Our target is a FeoA family protein from Ignavibacteriales, a member of a group of small proteins associated with bacterial uptake of ferrous iron. The site we are looking at is a stretch of strands and loops, with helices alongside.

The target's sequence is: MNNITLDKARKGNLITIVNLPGGEINAQLIRIGISEGETLACLQRLPGGTIILQKNRQEIAVGYDLAKNIKIILR

The binder is a nanobody, numbered sequentially along its chain, and it starts as: QVQLQESGGGLVQAGGSLRLSCAASGRTFSLVAIGWFRQAPGKEREFVATVLLSSDYIVYADFVKGRFTLSRDNAKNMVYLQMNSLKPEDTAVYYCGATGKGAVLVLAGFYDYWGQGTQVTVSS

This is the structural model for those sequences.
Amino acid sequence: MNNITLDKARKGNLITIVNLPGGEINAQLIRIGISEGETLACLQRLPGGTIILQKNRQEIAVGYDLAKNIKIILR
Amino acid sequence: QVQLQESGGGLVQAGGSLRLSCAASGRTFSLVAIGWFRQAPGKEREFVATVLLSSDYIVYADFVKGRFTLSRDNAKNMVYLQMNSLKPEDTAVYYCGATGKGAVLVLAGFYDYWGQGTQVTVSS
Repeated sequence: MNNITLDKARKGNLITIVNLPGGEINAQLIRIGISEGETLACLQRLPGGTIILQKNRQEIAVGYDLAKNIKIILR
Repeated sequence: QVQLQESGGGLVQAGGSLRLSCAASGRTFSLVAIGWFRQAPGKEREFVATVLLSSDYIVYADFVKGRFTLSRDNAKNMVYLQMNSLKPEDTAVYYCGATGKGAVLVLAGFYDYWGQGTQVTVSS
């Protein structure tokens, strides 16, 4: 399976979450709408590697260290 | 070490406005984000808004869009939260939080430094 990670997403991409990094952080991510199988828009990739995702009307900022451990598929 | 000091809370009638201030001091050069969270009695700390310091990009919680505005004065190491059209459900202790690691900036658990909080009470 050819997976890339969320840190590679760019403005305008739609991405689908394939794998979360595991552990207690998964529950926190799921509560804010980041779950496996979910499709989100990438609004921006900011300097320093922070990825801005959008789920419905909510923006979610994911820093580089976490983004590189989240597997995605570009749509 | 980073120290955060909130100010500007108080009692206001519904429909009113308040401006909260957060003064950051200490080793602020390593910070990635400074943001506002709030906590009502019996509830978890809830994300309100945050600014990413390297880009000045601002993220707001959905429930406050159009009513709250976050702004920043780099020269004074100040972050402000202008709160307009206040509702009784906005009643909470408002906390300024800061992080140098920047994992998920809408989650309180990723913030390392906190102020003492400032009470906002909105009467009906």

Every structure and every effect on binding here is computed by a prediction model, and none is measured. In the starting complex, the binder's CDR2 lies against the target's strands, and the neighbouring framework meets target Arg57 and Gln58. CDR3 makes backbone hydrogen bonds to target Ala61 and Gly63 and extends to the helix bearing Ile25, Gln28 and Ile32. Each variant makes one change to the best design so far, which I call the incumbent.

We begin in CDR2, with phenylalanine in place of Tyr57. This variant looks like a far worse binder than the incumbent in the prediction. The tyrosine rests on target Gln44, Leu46 and Ile52 and hydrogen bonds to Glu59. Phenylalanine keeps the ring but lacks the hydroxyl, and the model can no longer place the binder reliably. That suggests the bond to Glu59 matters, and we keep tyrosine.

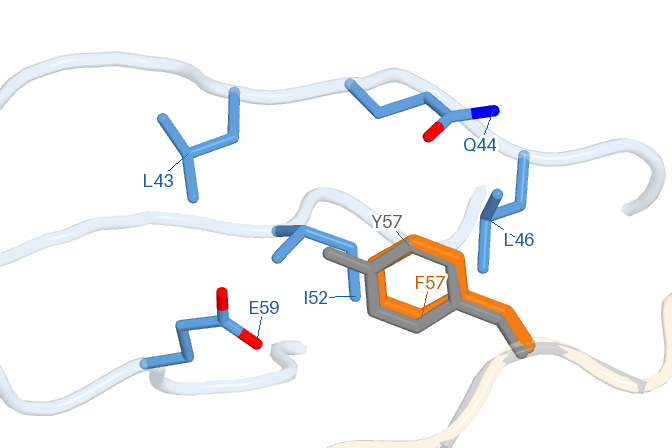
Phenylalanine (orange) in place of Tyr57 (gray), with target Gln44, Leu46, Ile52 and Glu59 in blue. Each close-up shows one of several predicted models, with close polar atoms joined by dashes; the description keeps to bonds found in a majority of the models.

The variant with phenylalanine in place of Leu105, in CDR3, is predicted to be the stronger binder. Leucine touches target Ala61 and makes a backbone hydrogen bond with it. Phenylalanine keeps both and also covers Thr50 and Gly63, although binder Gly102 gives up its backbone bond to Gly63. Such small target residues plausibly leave room for a flat ring to lie close. This becomes the incumbent.

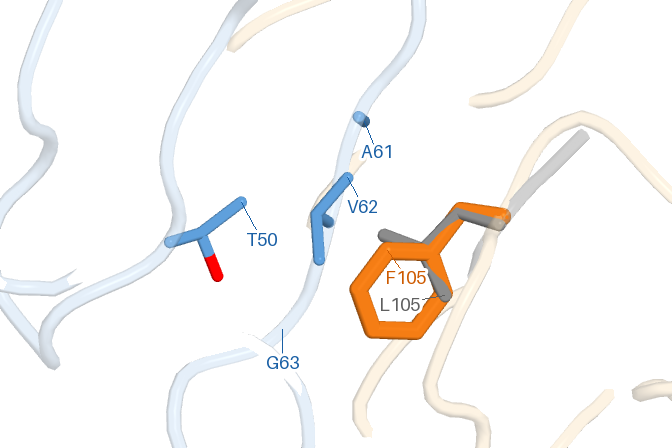
Phenylalanine in place of Leu105, near target Thr50, Ala61 and Gly63.

Now take the binder carrying valine in place of Phe105, which is expected to underperform the incumbent. The backbone bond to target Ala61 survives, and Gly102 regains its bond to Gly63, but the packing on Thr50, Ala61 and Gly63 is gone. Valine seems too short to cover this surface, so phenylalanine stays.

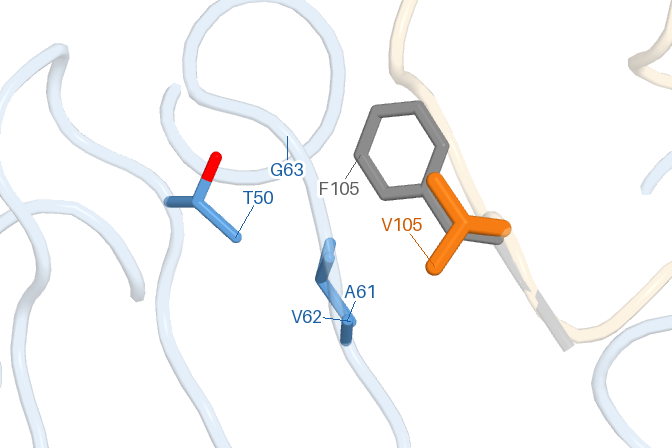
Valine in place of Phe105, with target Thr50, Ala61 and Gly63.

With asparagine in place of Ala103, also in CDR3, the modelled binding looks neither better nor worse. Both residues make a backbone hydrogen bond with target Gly63 and lean on Leu66. The added amide finds no new partner, so we stay with alanine.

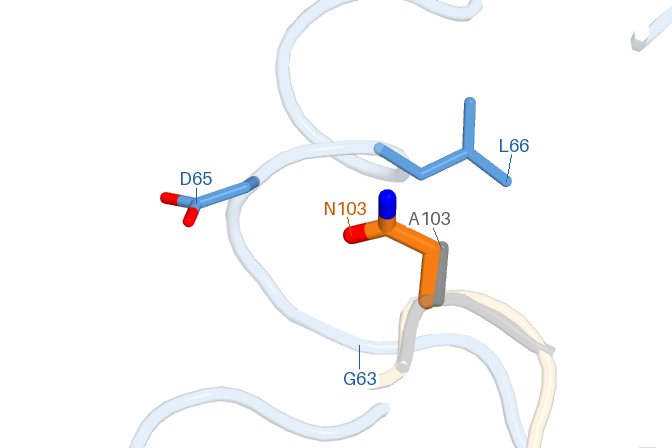
Asparagine in place of Ala103, beside target Gly63, Asp65 and Leu66.

Next comes phenylalanine in place of Ser55, in CDR2, and the prediction is weaker binding. Serine only grazes target Leu46 and Pro47, whereas the ring settles against both. But binder Tyr57 loses contact with Gln44, and Phe105 with Gly63. The extra bulk may be nudging its neighbours out of position, and serine is retained.

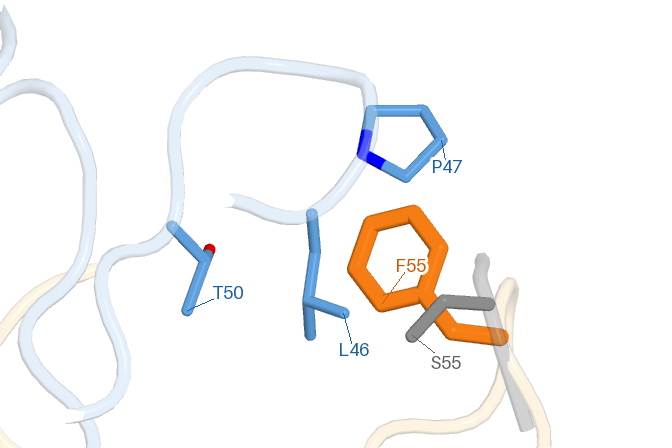
Phenylalanine in place of Ser55, next to target Leu46, Pro47 and Thr50.

The binder carrying asparagine in place of Val59, further along CDR2, also underperforms the incumbent in the model. Valine lies against target Glu59. Asparagine holds that contact and adds hydrogen bonds to Gln58 and the Glu59 backbone, while binder Tyr57 slips off Gln44. An amide must shed water to make such bonds, and perhaps they do not repay that cost. Valine stays.

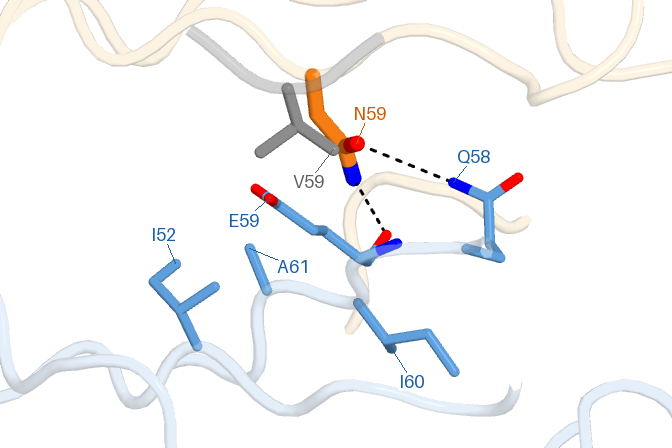
Asparagine in place of Val59, with target Gln58, Glu59 and Ile60.

Back in CDR3, the variant with threonine in place of Leu107 looks about as good as the incumbent in predicted binding. Leucine sits against the target helix at Gln28 and Ile32. The shorter threonine only brushes them, but binder Val104 now presses on Ile32, which may compensate. With nothing gained, leucine remains.

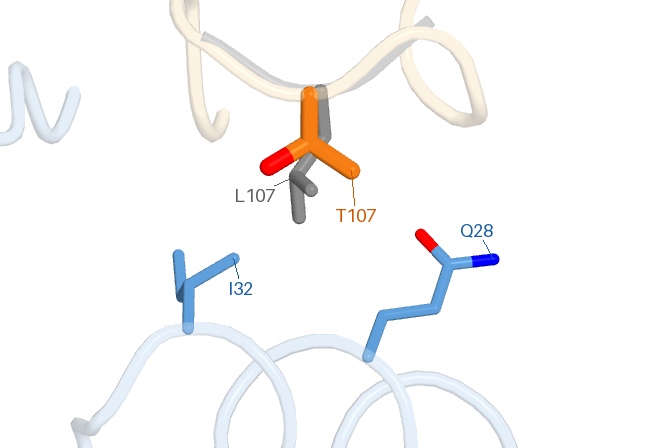
Threonine in place of Leu107, facing target Gln28 and Ile32.

Lysine in place of Tyr57 gives a binder computed to be weaker. Lysine's long chain still lies along target Leu46 and Ile52, and a salt bridge to Glu59 replaces the hydrogen bond, but Gln44 is left behind. Unlike the phenylalanine variant, this one keeps a credible pose, perhaps because it still engages Glu59. Charge apparently cannot make up for the ring, so tyrosine stays.

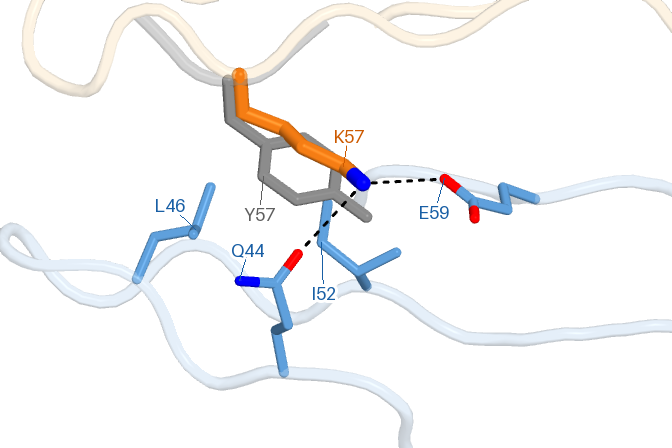
Lysine in place of Tyr57, among target Gln44, Leu46, Ile52 and Glu59.

The binder carrying leucine in place of Tyr57 is predicted to fall far short of the incumbent. The model finds no trustworthy arrangement, so there are no new contacts to read. Leucine might suit target Leu46 and Ile52, but like phenylalanine it has nothing to offer Glu59. We set it aside.

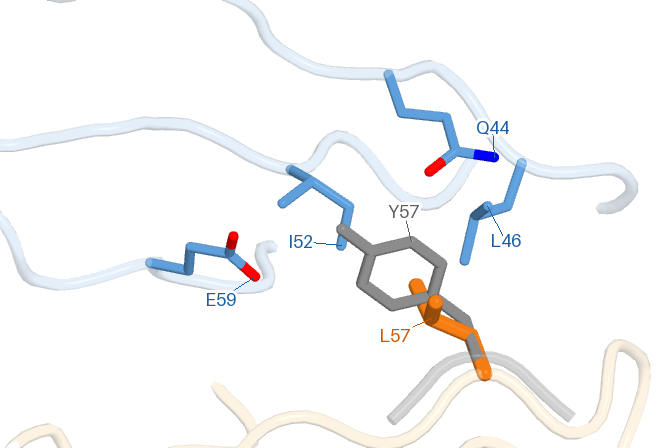
Leucine in place of Tyr57, with target Gln44, Leu46, Ile52 and Glu59.

Asparagine in place of Tyr57 also looks like a far worse binder in the model. Of tyrosine's partners on the target, only Leu46 remains, and Gln44, Ile52 and Glu59 are all lost. Asparagine can form hydrogen bonds, but it is probably too short to reach the glutamate. Tyrosine is kept.

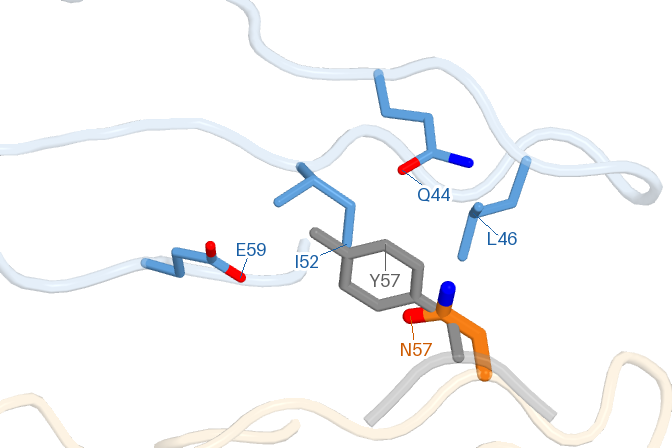
Asparagine in place of Tyr57, near target Gln44, Leu46, Ile52 and Glu59.

We return to CDR3 for tyrosine in place of Ala103, which is predicted to bind more strongly. It keeps alanine's backbone bond to target Gly63 and its contact with Leu66, and extends to Ile25 and Asp65. Next door, binder Gly102 gains backbone hydrogen bonds to Asp65 and Leu66. The ring seems to span a gap that asparagine could not, seating the loop against the target. This is our new incumbent.

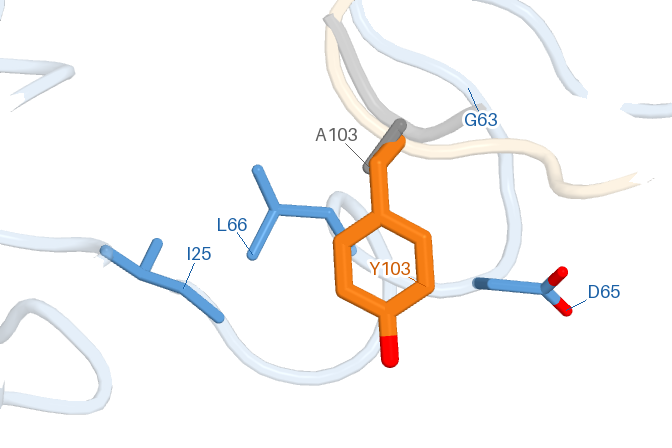
Tyrosine in place of Ala103, with target Ile25, Gly63, Asp65 and Leu66.

The binder carrying tyrosine in place of Phe105 roughly matches the incumbent in computed binding. Either ring covers target Thr50, Ala61 and Gly63, with the same backbone bond to Ala61. The hydroxyl picks up no partner, so the ring appears to do the work here. Phenylalanine stays.

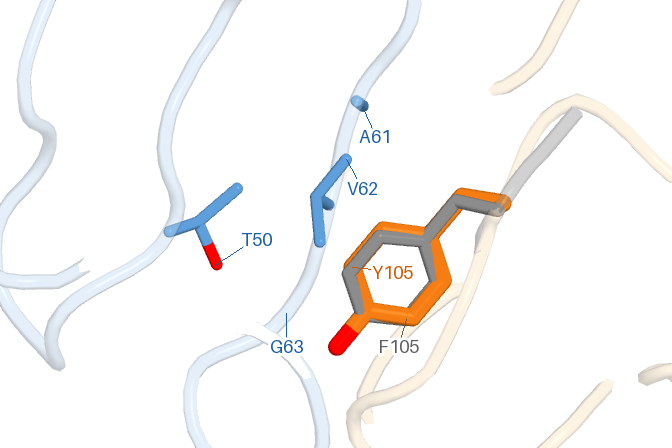
Tyrosine in place of Phe105, beside target Thr50, Ala61 and Gly63.

The variant with glutamine in place of Leu107 looks neither better nor worse in the prediction. It preserves the contacts with target Gln28 and Ile32 and adds a hydrogen bond to Gln28. Together with the threonine result, this suggests a tolerant position, where neither snug packing nor an extra bond counts for much. We keep leucine.

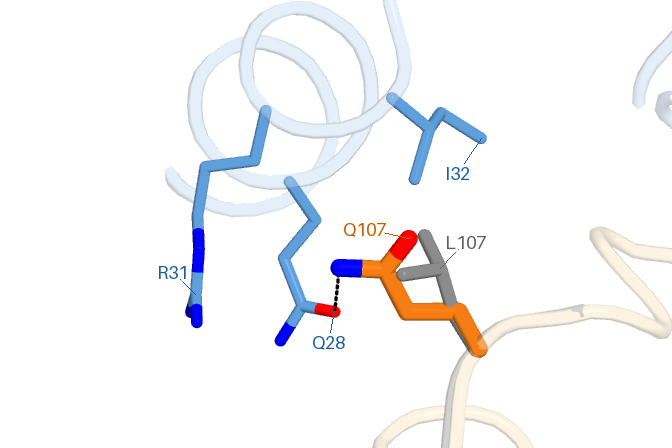
Glutamine in place of Leu107, near target Gln28, Arg31 and Ile32.

In CDR2, glutamine in place of Leu52 gives what is expected to be the stronger binder. Leucine simply rests on target Thr50. Glutamine does so too, but also hydrogen bonds to it and reaches Leu46. Threonine has both a methyl and a hydroxyl, so a carbon chain with a polar tip plausibly suits it better than leucine does. This variant takes over as the incumbent.

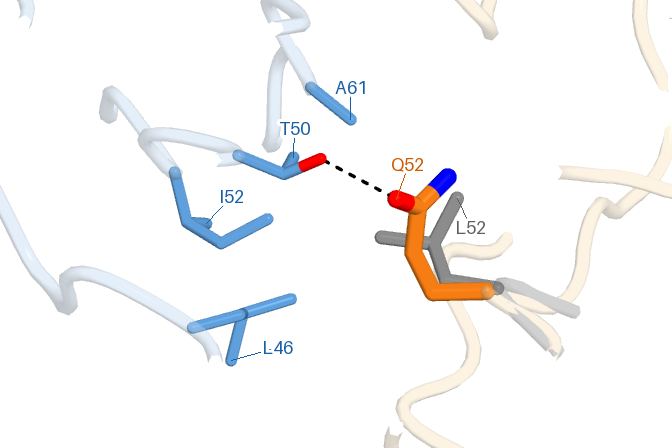
Glutamine in place of Leu52, with target Leu46, Thr50 and Ile52.

Now consider the binder carrying glutamate in place of Val104, in CDR3, which the model puts far below the incumbent. Valine only lightly touches target Leu29, Ile32, Ile60, Ala61 and Leu66, but all of these are nonpolar. Glutamate presses on Ile32 and finds no countercharge. Around it, binder Gly102 trades one bond to Asp65 for one to Tyr64, and Val106 meets Ile32. The likely penalty is a charge stranded in oily surroundings, so valine stays.

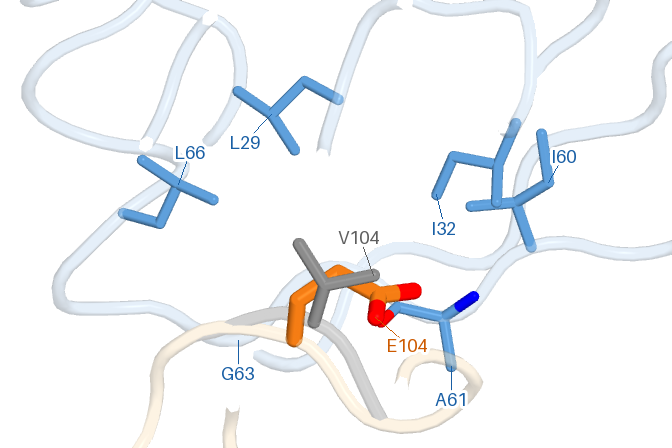
Glutamate in place of Val104, among target Leu29, Ile32, Ile60, Ala61 and Leu66.

Asparagine in place of Tyr57 comes up again, now alongside Tyr103 and Gln52, and again looks like a far worse binder in the prediction. Only the contact with target Leu46 survives at this position. Binder Gln52 also stops packing against Leu46 and Thr50, and Ser54 loses its hydrogen bond to the Pro47 backbone. The tyrosine appears to support much of CDR2, and it stays.

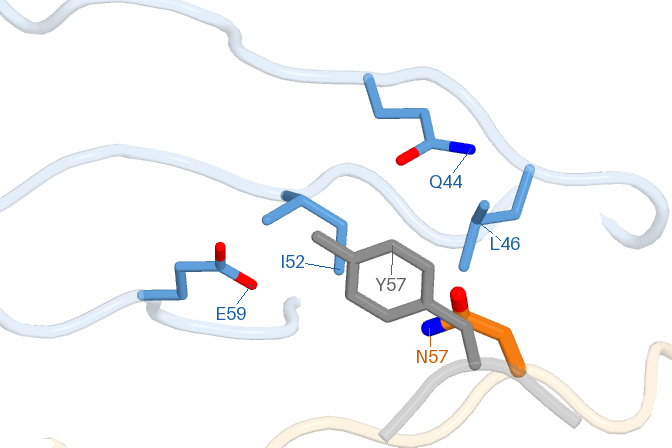
Asparagine in place of Tyr57 in this newer background, with target Gln44, Leu46, Ile52 and Glu59.

With methionine in place of Phe105, the binder is computed to be far weaker. Methionine keeps target Thr50 and Ala61, including the backbone bond, but no longer covers Gly63. Elsewhere in the binder, Gln52 loses its packing on Thr50, Ser54 its bond to Pro47, and Gly102 one bond to Asp65. New contacts from Ser55, Lys65 and Gly102 do not rescue it. A flexible chain may brace the interface less well than a ring, though the contacts do not fully explain so large a drop. Phenylalanine is kept.

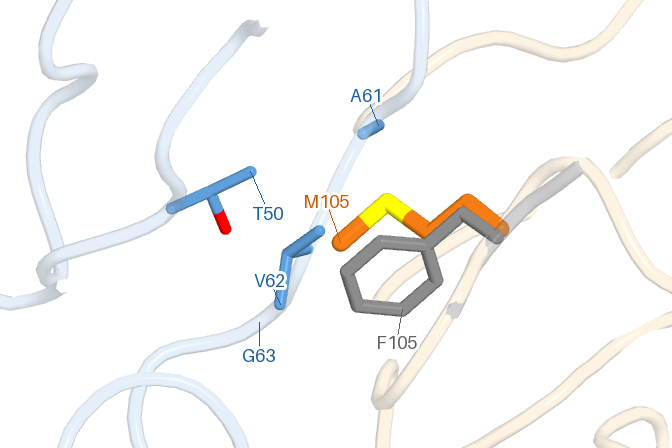
Methionine in place of Phe105, near target Thr50, Ala61 and Gly63.

The best design overall therefore carries glutamine in place of Leu52, tyrosine in place of Ala103 and phenylalanine in place of Leu105. It is predicted to bind far better than the start, with a confidently modelled interface.

Its sequence is: QVQLQESGGGLVQAGGSLRLSCAASGRTFSLVAIGWFRQAPGKEREFVATVQLSSDYIVYADFVKGRFTLSRDNAKNMVYLQMNSLKPEDTAVYYCGATGKGYVFVLAGFYDYWGQGTQVTVSS

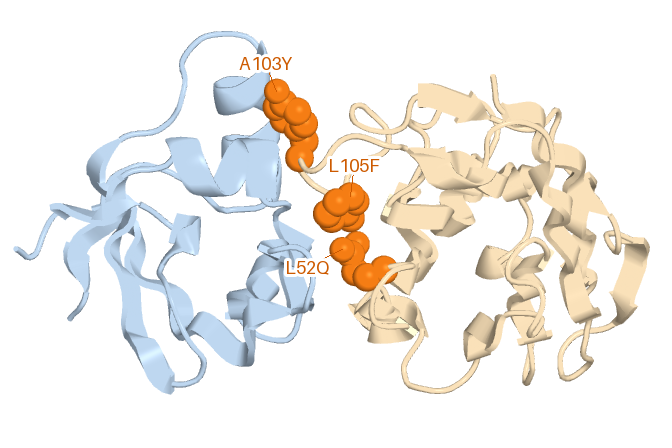
The final complex, with the target in pale blue, the binder in pale orange and the changed side chains as orange spheres.

So what does this target want from a binder? The predictions favor tyrosine at binder position 57 above every substitute tried, apparently because it combines a ring for target Leu46 and Ile52 with a hydroxyl that reaches Glu59. They favor glutamine at 52, which both packs against and bonds to Thr50. In CDR3 they favor tyrosine at 103, stretching to Ile25, Asp65 and Leu66, and either phenylalanine or tyrosine at 105, over Thr50, Ala61 and Gly63. Both positions also hold the target through backbone hydrogen bonds. Position 107 is forgiving, and accepts leucine, threonine or glutamine.

They argue against a negative charge at 104, where a small nonpolar residue faces a hydrophobic patch, and against giving up the ring at 105. They also prefer serine to a bulky ring at 55, and valine to an amide at 59. In the models, an extra contact on this target is worth having when its chemistry fits and it leaves Tyr57 and the CDR3 rings in place.